Mutations at the interface between a nanobody and a transcription elongation factor

This site on a transcription elongation factor from Acetobacteraceae poses a mixed chemical problem. Built mostly from loops, it sets nonpolar side chains beside exposed backbone and acidic groups, so a binder must cover greasy surface without leaving buried polar atoms unpaired. All structures and binding outcomes here are computed from modelled complexes, not measured.

Target sequence: MSRAFVSEEAEENRASAVPERPVSAHPNLVTPNGLALIDSALASAQAALADTASDDTVRPRRLRDLRYWQARRATAMPIEARTSAPDEVVFGVLVTVKRGRTTSHFRIVGEDEADPAQGLLSYISPLAAALLGAEAGETVEIEGREPVQVLAIDV

Starting nanobody: QVQLQESGGGLVQAGGSLRLSCTTSGFTSGLPVLSWFRQAPGEEREFVGEIMTFVGVTRYADSVKGRFTISRDNAKNTFYLQMNSLKTEDTAVYYCARKTLELWGSRSDDADPWGQGTQVTVSS

Computed backbone of the complex, before any changes:
Amino acid sequence: MSRAFVSEEAEENRASAVPERPVSAHPNLVTPNGLALIDSALASAQAALADTASDDTVRPRRLRDLRYWQARRATAMPIEARTSAPDEVVFGVLVTVKRGRTTSHFRIVGEDEADPAQGLLSYISPLAAALLGAEAGETVEIEGREPVQVLAIDV
Amino acid sequence: QVQLQESGGGLVQAGGSLRLSCTTSGFTSGLPVLSWFRQAPGEEREFVGEIMTFVGVTRYADSVKGRFTISRDNAKNTFYLQMNSLKTEDTAVYYCARKTLELWGSRSDDADPWGQGTQVTVSS
């Protein structure tokens, strides 16, 4: 039996079974790579929906994904790549830090580009929030955790 | 805590220019948004403009867009409000204040802390 006869209540129940993807309330700062990522994700969501039959059970998921990327693209605030290292940690820079005996490298990026495993740190994360505004040589604290020292700021 | 102090207010003729300063005491990552507000006698506090400190992005109220510019000095402890083409309706006490990132884009005066204000008077 096709889904052409499914009631509006059944359609709403199916749609509500697909969790809405929350859209961040924070400013949507994006690097050039972050903007390209959002554009690509939006295009992919549009293509996936276009290939989806009106009665396909995956359609609610395709619509949810499209709504998310439409919102992210609409609110994107592109930040130009820097050509030289600034005196303080700002959005988009590469930061070298020391925590205890460990040295790590993070790039401060937007929420959709974030990938801690790849050293891409969301600008709203507790670590990024503590680092933003710091100069090389400064030590910052994160809610009573081990201090983090900024060793270098690069582009 | 960040502490804020405005300066640079004064009397200026319409069409003139004036630059206000907002000096921060100490530095911290605790100043994500620096906002300017103004309040004329008998009126409610009005949003003027704001800067997101770690990227330098600015936004302005429509009434001042194109005439006012917010910037930050290289030493990062002072913010400026450059006011050009001043009008008599720009007469007010001007305040700088800290807002959280969640309030970026809002005209809300839900800010803390506030500076003490500096008077700007524009004569015709």
């Amino acid at each position: 039996m096709s889904r052409a006869f499914v009631s509006e209540e059944a359609e709403e129940n199916r749609a509500s079974a697909v969790p809405e993807r929350p859209v961040s309330a924070h400013p949507n700062l994006v690097t050039p790579n972050g903007l390209a990522l959002i554009d690509s994700a939006l295009a992919s969501a549009q293509a996936a929906l276009a290939d989806t039959a009106s009665d396909d059970t995956v359609r609610p998921r395709r619509l949810r994904d499209l709504r998310y990327w439409q919102a992210r693209r609409a609110t994107a605030m592109p930040i130009e790549a820097r050509t030289s290292a600034p005196d303080e940690v700002v959005f988009g820079v590469l930061v070298t830090v020391k925590r205890g005996r460990t040295t790590s490298h993070f790039r401060i990026v937007g929420e959709d580009e974030a990938d801690p495993a790849q050293g891409l740190l969301s600008y709203i994360s507790p670590l990024a929030a503590a680092l933003l505004g710091a100069e090389a040589g400064e030590t910052v604290e994160i809610e009573g955790r081990e201090p983090v020292q900024v060793l270098a700021i690069d582009v | 805590q960040v502490q804020l102090q405005e300066s640079g207010g004064g009397l200026v003729q319409a069409g003139g220019s004036l630059r206000l300063s907002c000096t921060t005491s100490g530095f911290t990552s605790g100043l994500p948004v620096l906002s300017w507000f103004r309040q004329a006698p008998g009126e409610e506090r009005e949003f003027v403009g704001e800067i997101m400190t770690f990227v330098g992005v600015t936004r302005y109220a429509d009434s001042v867009k194109g005439r006012f510019t917010i910037s930050r000095d290289n030493a990062k402890n002072t913010f400026y409000l450059q006011m050009n083409s001043l009008k008599t309706e720009d007469t007010a006490v001007y305040y700088c204040a800290r807002k959280t990132l969640e309030l970026w884009g809002s005209r809300s005066d839900d800010a803390d802390p506030w500076g003490q204000g500096t008077q700007v008077t524009v004569s015709s």

Numbering is sequential along each chain. At the start, binder CDR2 lies against target Pro27, Leu29, Met77, Phe91, Tyr123 and Leu132, while CDR3 meets target His26, Pro27 and Met77. Binder framework residues Arg72 and Lys76 form salt bridges with target Glu88. Each trial modifies the best design so far and is compared with it.

Trial 1. F54R, in CDR2, ranks lower and is dropped. Binder Phe54 rests against target Leu29, Tyr123 and Leu132 and shares a backbone hydrogen bond with target Phe91. The arginine variant cannot be placed reliably, plausibly because a charged group suits this nonpolar patch poorly.

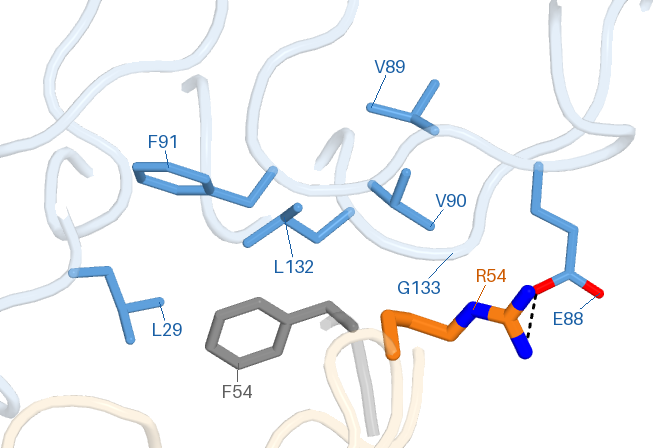
F54R near target Leu29, Phe91 and Leu132, with the old side chain gray, the new one orange and target residues blue. Throughout, dashed lines are the polar contacts of just the one model drawn; the text goes by what most predictions agree on, which may be fewer bonds.

Trial 2. L101I, in CDR3, is predicted to bind better and is kept. Leucine touches target His26 and Pro27, whereas isoleucine retains only Pro27. Elsewhere, binder Val55 gains contact with target Ile79, so branching nearer the backbone may help by adjusting how the loops sit.

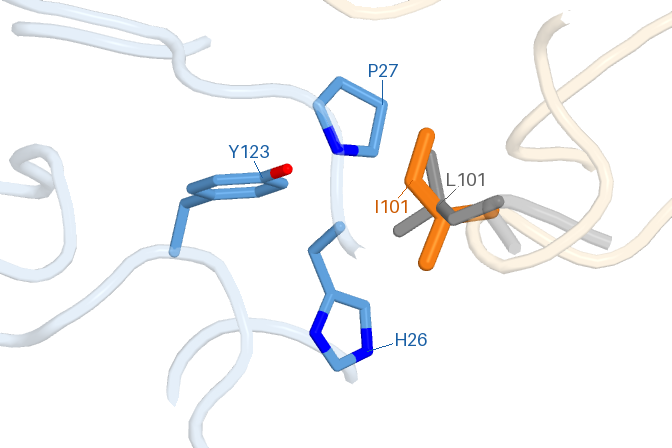
L101I beside target His26, Pro27 and Tyr123.

Trial 3. M52F, in CDR2, is predicted to be highly damaging and is discarded. Methionine fits against target Pro27 and Leu29, but phenylalanine yields no dependable model of the complex. A rigid ring probably cannot follow the contour that the flexible chain fills.

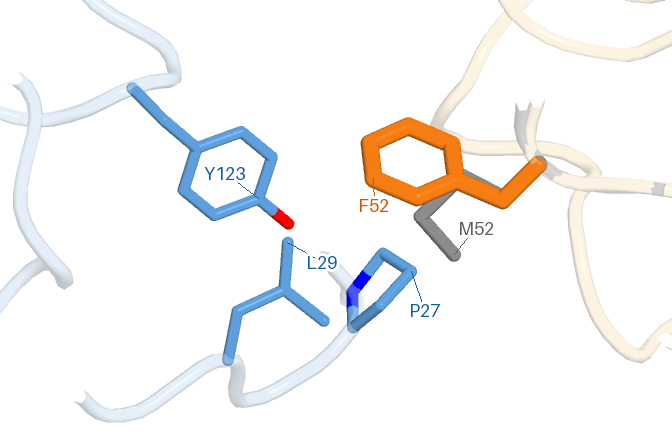
M52F laid onto the earlier pose, with target Pro27, Leu29 and Tyr123.

Trial 4. V57I, in CDR2, ranks higher and is carried forward. Valine reaches only target Met77, while isoleucine also reaches Ile79. The extra carbon appears to extend coverage of this hydrophobic surface.

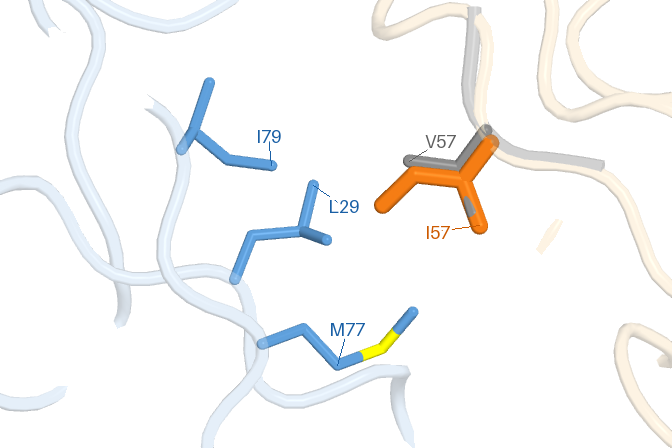
V57I beside target Leu29, Met77 and Ile79.

Trial 5. F54R and I101F together rank far lower, and neither is kept. The binder's position becomes uncertain, where previously its Phe54 covered the patch around target Leu132 and its Ile101 met target Pro27. F54R is already unfavorable alone, and the bulkier ring at 101 may add to the penalty.

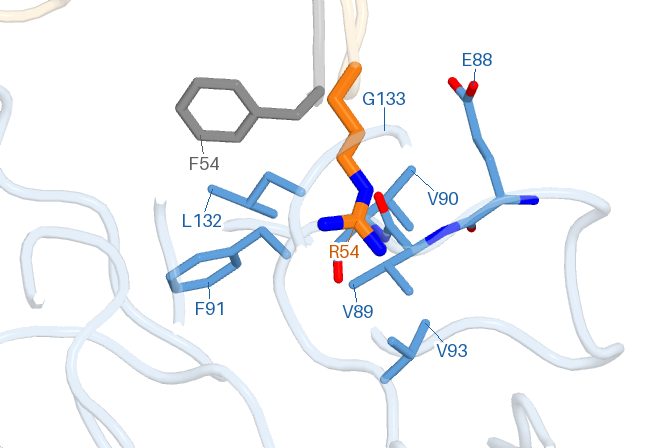
F54R laid onto the earlier pose, with target Glu88, Phe91 and Leu132.

Trial 6. S29R, in CDR1, is predicted to boost binding and is retained. Serine touches only target Gly133. Arginine lies along Gly133 and Ala134 and forms a salt bridge with target Glu138, suggesting that both its length and its positive charge suit this acidic edge.

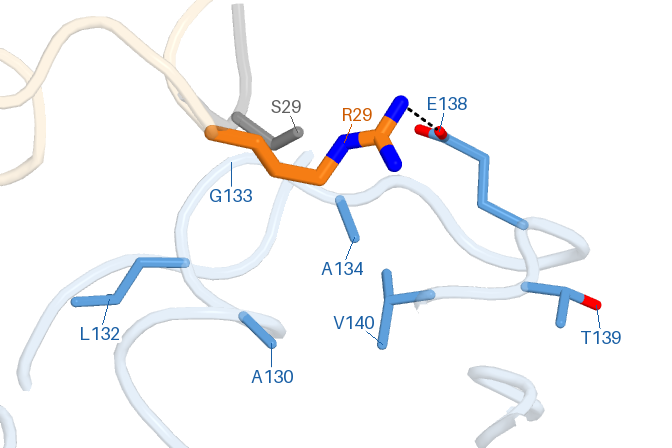
S29R beside target Gly133, Ala134 and Glu138.

Trial 7. F54V is predicted to diminish binding sharply and is dropped. Valine keeps contact with target Leu132 but loses Leu29, Tyr123 and the backbone hydrogen bond to Phe91. It seems too short to span the patch, and new packing of binder Lys76 against target Glu88 does not compensate.

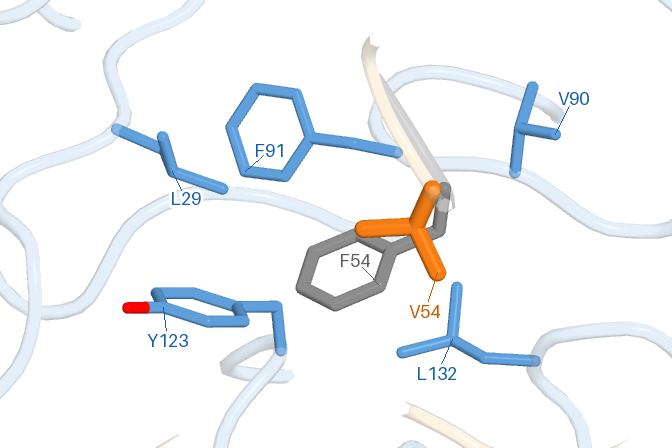
F54V among target Leu29, Phe91, Tyr123 and Leu132.

Trial 8. V55L, in CDR2, ranks far lower, so valine stays. Binder Val55 nestles against target Ile79 and Phe91, whereas the leucine variant has no trustworthy placement. Since both residues are hydrophobic, size or shape is the likely difficulty.

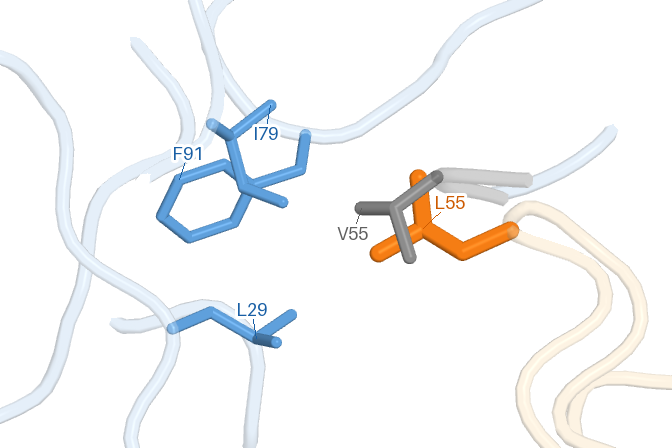
V55L beside target Leu29, Ile79 and Phe91.

Trial 9. D110N, in CDR3, is predicted to be tolerated, ranking about the same, and is not adopted. Neither side chain contacts the target consistently, which may explain why removing the charge matters little.

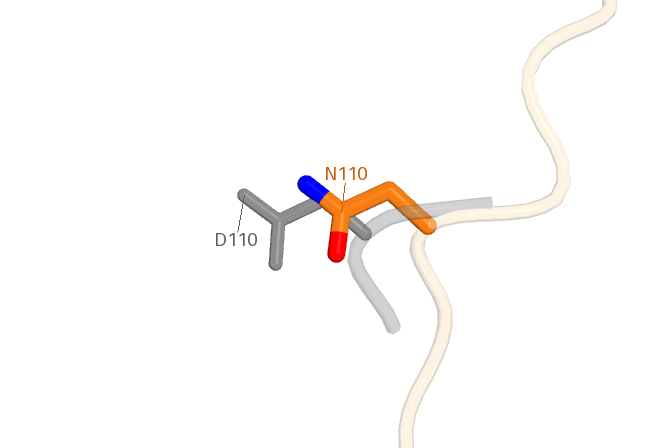
D110N, with no target residue close enough to draw.

Trial 10. R29L is predicted to bind far worse and is rejected. Binder Arg29 contacts target Gly133, Ala134 and Glu138, but with leucine the modelled arrangement is uncertain. Leucine cannot form the salt bridge, and a purely nonpolar group is probably a poor neighbor for the carboxylate.

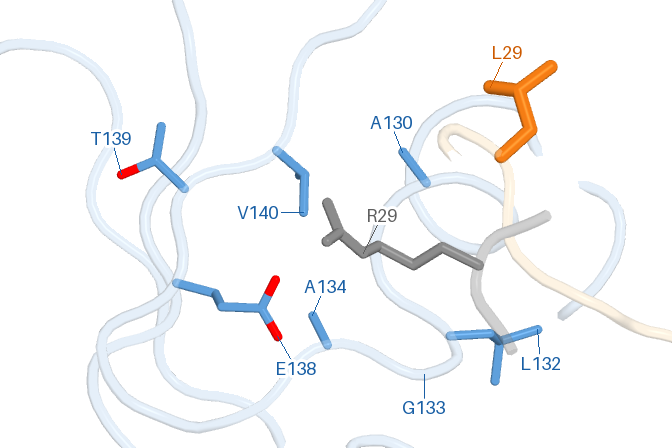
R29L laid onto the earlier pose, with target Gly133, Ala134 and Glu138.

Trial 11. R29N ranks lower, leaving arginine in place. Asparagine only grazes target Leu132, giving up the contacts with Gly133, Ala134 and Glu138. Binder Phe54 also loses its backbone hydrogen bond to target Phe91. Polarity alone apparently cannot replace reach and charge.

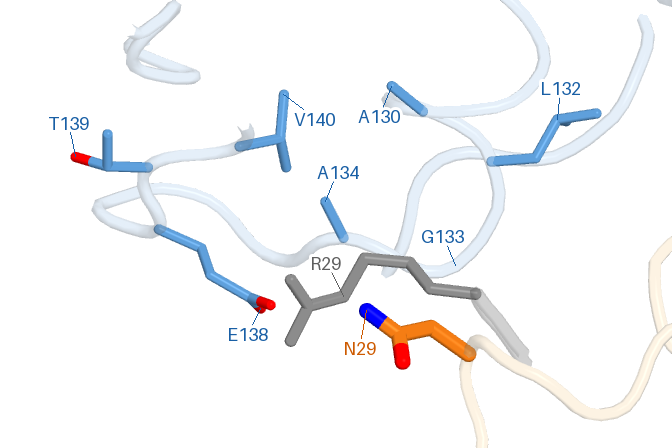
R29N near target Leu132, Gly133, Ala134 and Glu138.

Trial 12. F54G with I101P is predicted to be severely damaging, and both are discarded. Glycine gives up the ring's packing and merely brushes target Val90 and Phe91, while proline still meets target Pro27. Binder Val55 loses target Phe91 and binder Trp104 loses target Pro27, although binder Gly30 and Leu31 gain contacts with target Leu132. Removing the ring is a plausible cause, but the two mutations' effects cannot be separated.

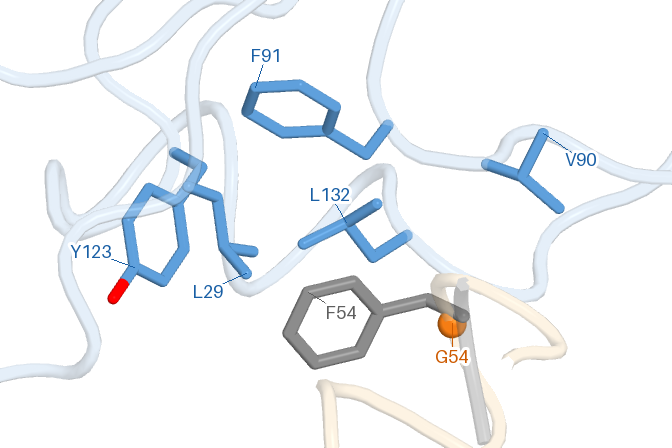
F54G among target Leu29, Val90, Phe91 and Leu132.

Trial 13. P32Y, in CDR1, combined with F54M is predicted to be advantageous, and both are kept. Neither residue at binder position 32 makes a lasting target contact. Methionine preserves the contact with target Leu132 and the backbone bond to Phe91, exchanging Leu29 and Tyr123 for Glu88 and Gly133. Binder Leu31 gains target Leu132, while binder Val55, Ile57 and Arg72 lose their respective links to target Phe91, Ile79 and Glu88. These mixed changes do not clearly explain the gain, and neither mutation can be credited alone.

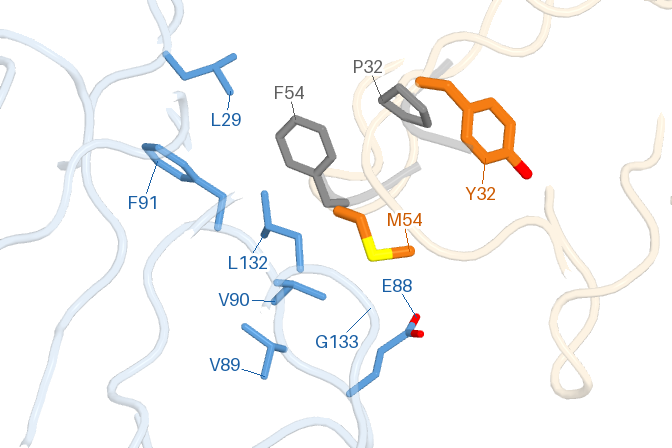
F54M and P32Y, with target Leu29, Glu88, Phe91, Leu132 and Gly133.

Trial 14. M54G is predicted to diminish binding and is dropped. The backbone bond to target Phe91 survives, but packing against Glu88, Leu132 and Gly133 disappears. Binder Val55 gains a hydrogen bond to target Arg82, and binder Glu102 now leans on target His26, yet these apparently cannot make up for the missing side chain.

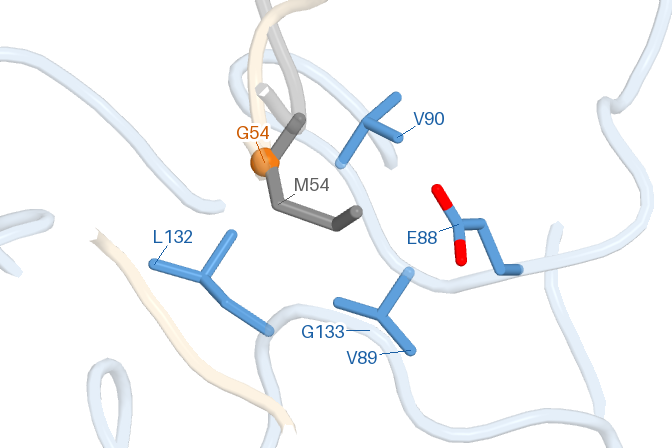
M54G beside target Glu88, Leu132 and Gly133.

Trial 15. M54Y together with E102N, in CDR3, ranks about the same, so the best design so far is unchanged. Tyrosine retains methionine's contacts and adds target Val90, while asparagine, like glutamate, hydrogen-bonds to target His26. Binder Arg29 adds hydrogen bonds to the backbone of target Ala130 and Leu132. Preserved interactions may explain the tolerance, although opposing effects could also cancel.

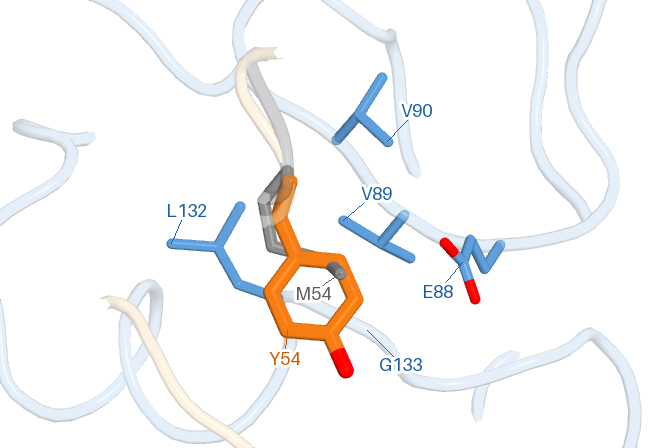
M54Y beside target Glu88, Val90, Leu132 and Gly133.

Trial 16. I101W ranks far lower and is not kept. Isoleucine sits against target Pro27 and Tyr123, whereas tryptophan meets Pro27 and Met77 and the binder shifts. Binder Leu31 leaves target Tyr123 and Leu132 for Pro27, and binder Met52 trades target Pro27 for Met77. The indole is probably too large to fit without displacing its neighbors.

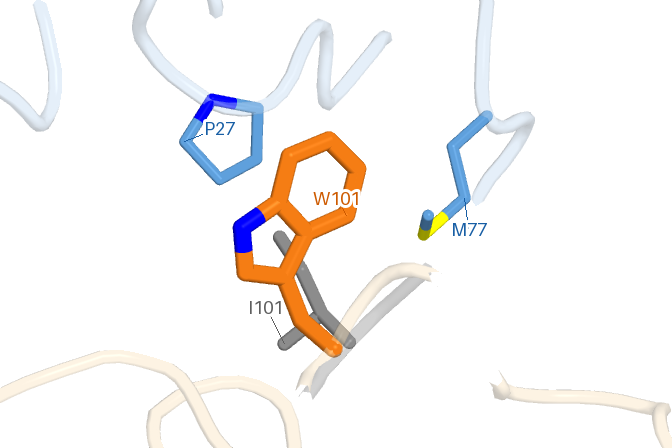
I101W with target Pro27 and Met77, the old binder laid onto the new pose.

The best design overall comes from trial 13. It carries S29R, P32Y, F54M, V57I and L101I, ranks far higher than the start and has a confidently predicted interface.

Final sequence: QVQLQESGGGLVQAGGSLRLSCTTSGFTRGLYVLSWFRQAPGEEREFVGEIMTMVGITRYADSVKGRFTISRDNAKNTFYLQMNSLKTEDTAVYYCARKTIELWGSRSDDADPWGQGTQVTVSS

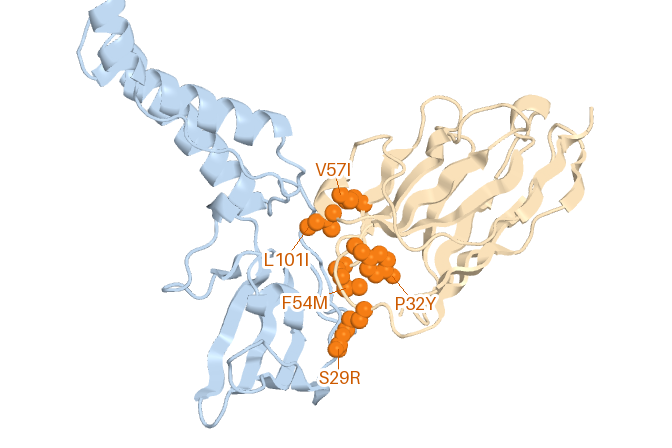
The final complex, with the target pale blue, the binder pale orange and side chains that differ from the start as orange spheres.

The predictions favor a closely fitted hydrophobic center, with binder Leu31, Met52, Val55, Ile101 and Trp104 covering target Pro27, Leu29, Met77, Ile79, Tyr123 and Leu132. Isoleucine is preferred to leucine at binder position 101 and to valine at 57, although the latter's contacts do not persist in the final model. Binder position 54 does best with a large, uncharged side chain, such as methionine or an aromatic residue, that covers target Leu132 while its backbone bonds to Phe91. At the edges, the models favor binder Arg29 paired with target Glu138, and they retain binder Lys76 beside target Asp87 and a hydrogen-bonding residue at binder position 102 for target His26. In the binder, they disfavor added bulk at 52, 55 and 101, arginine or a small residue at 54, and shorter, neutral residues at 29.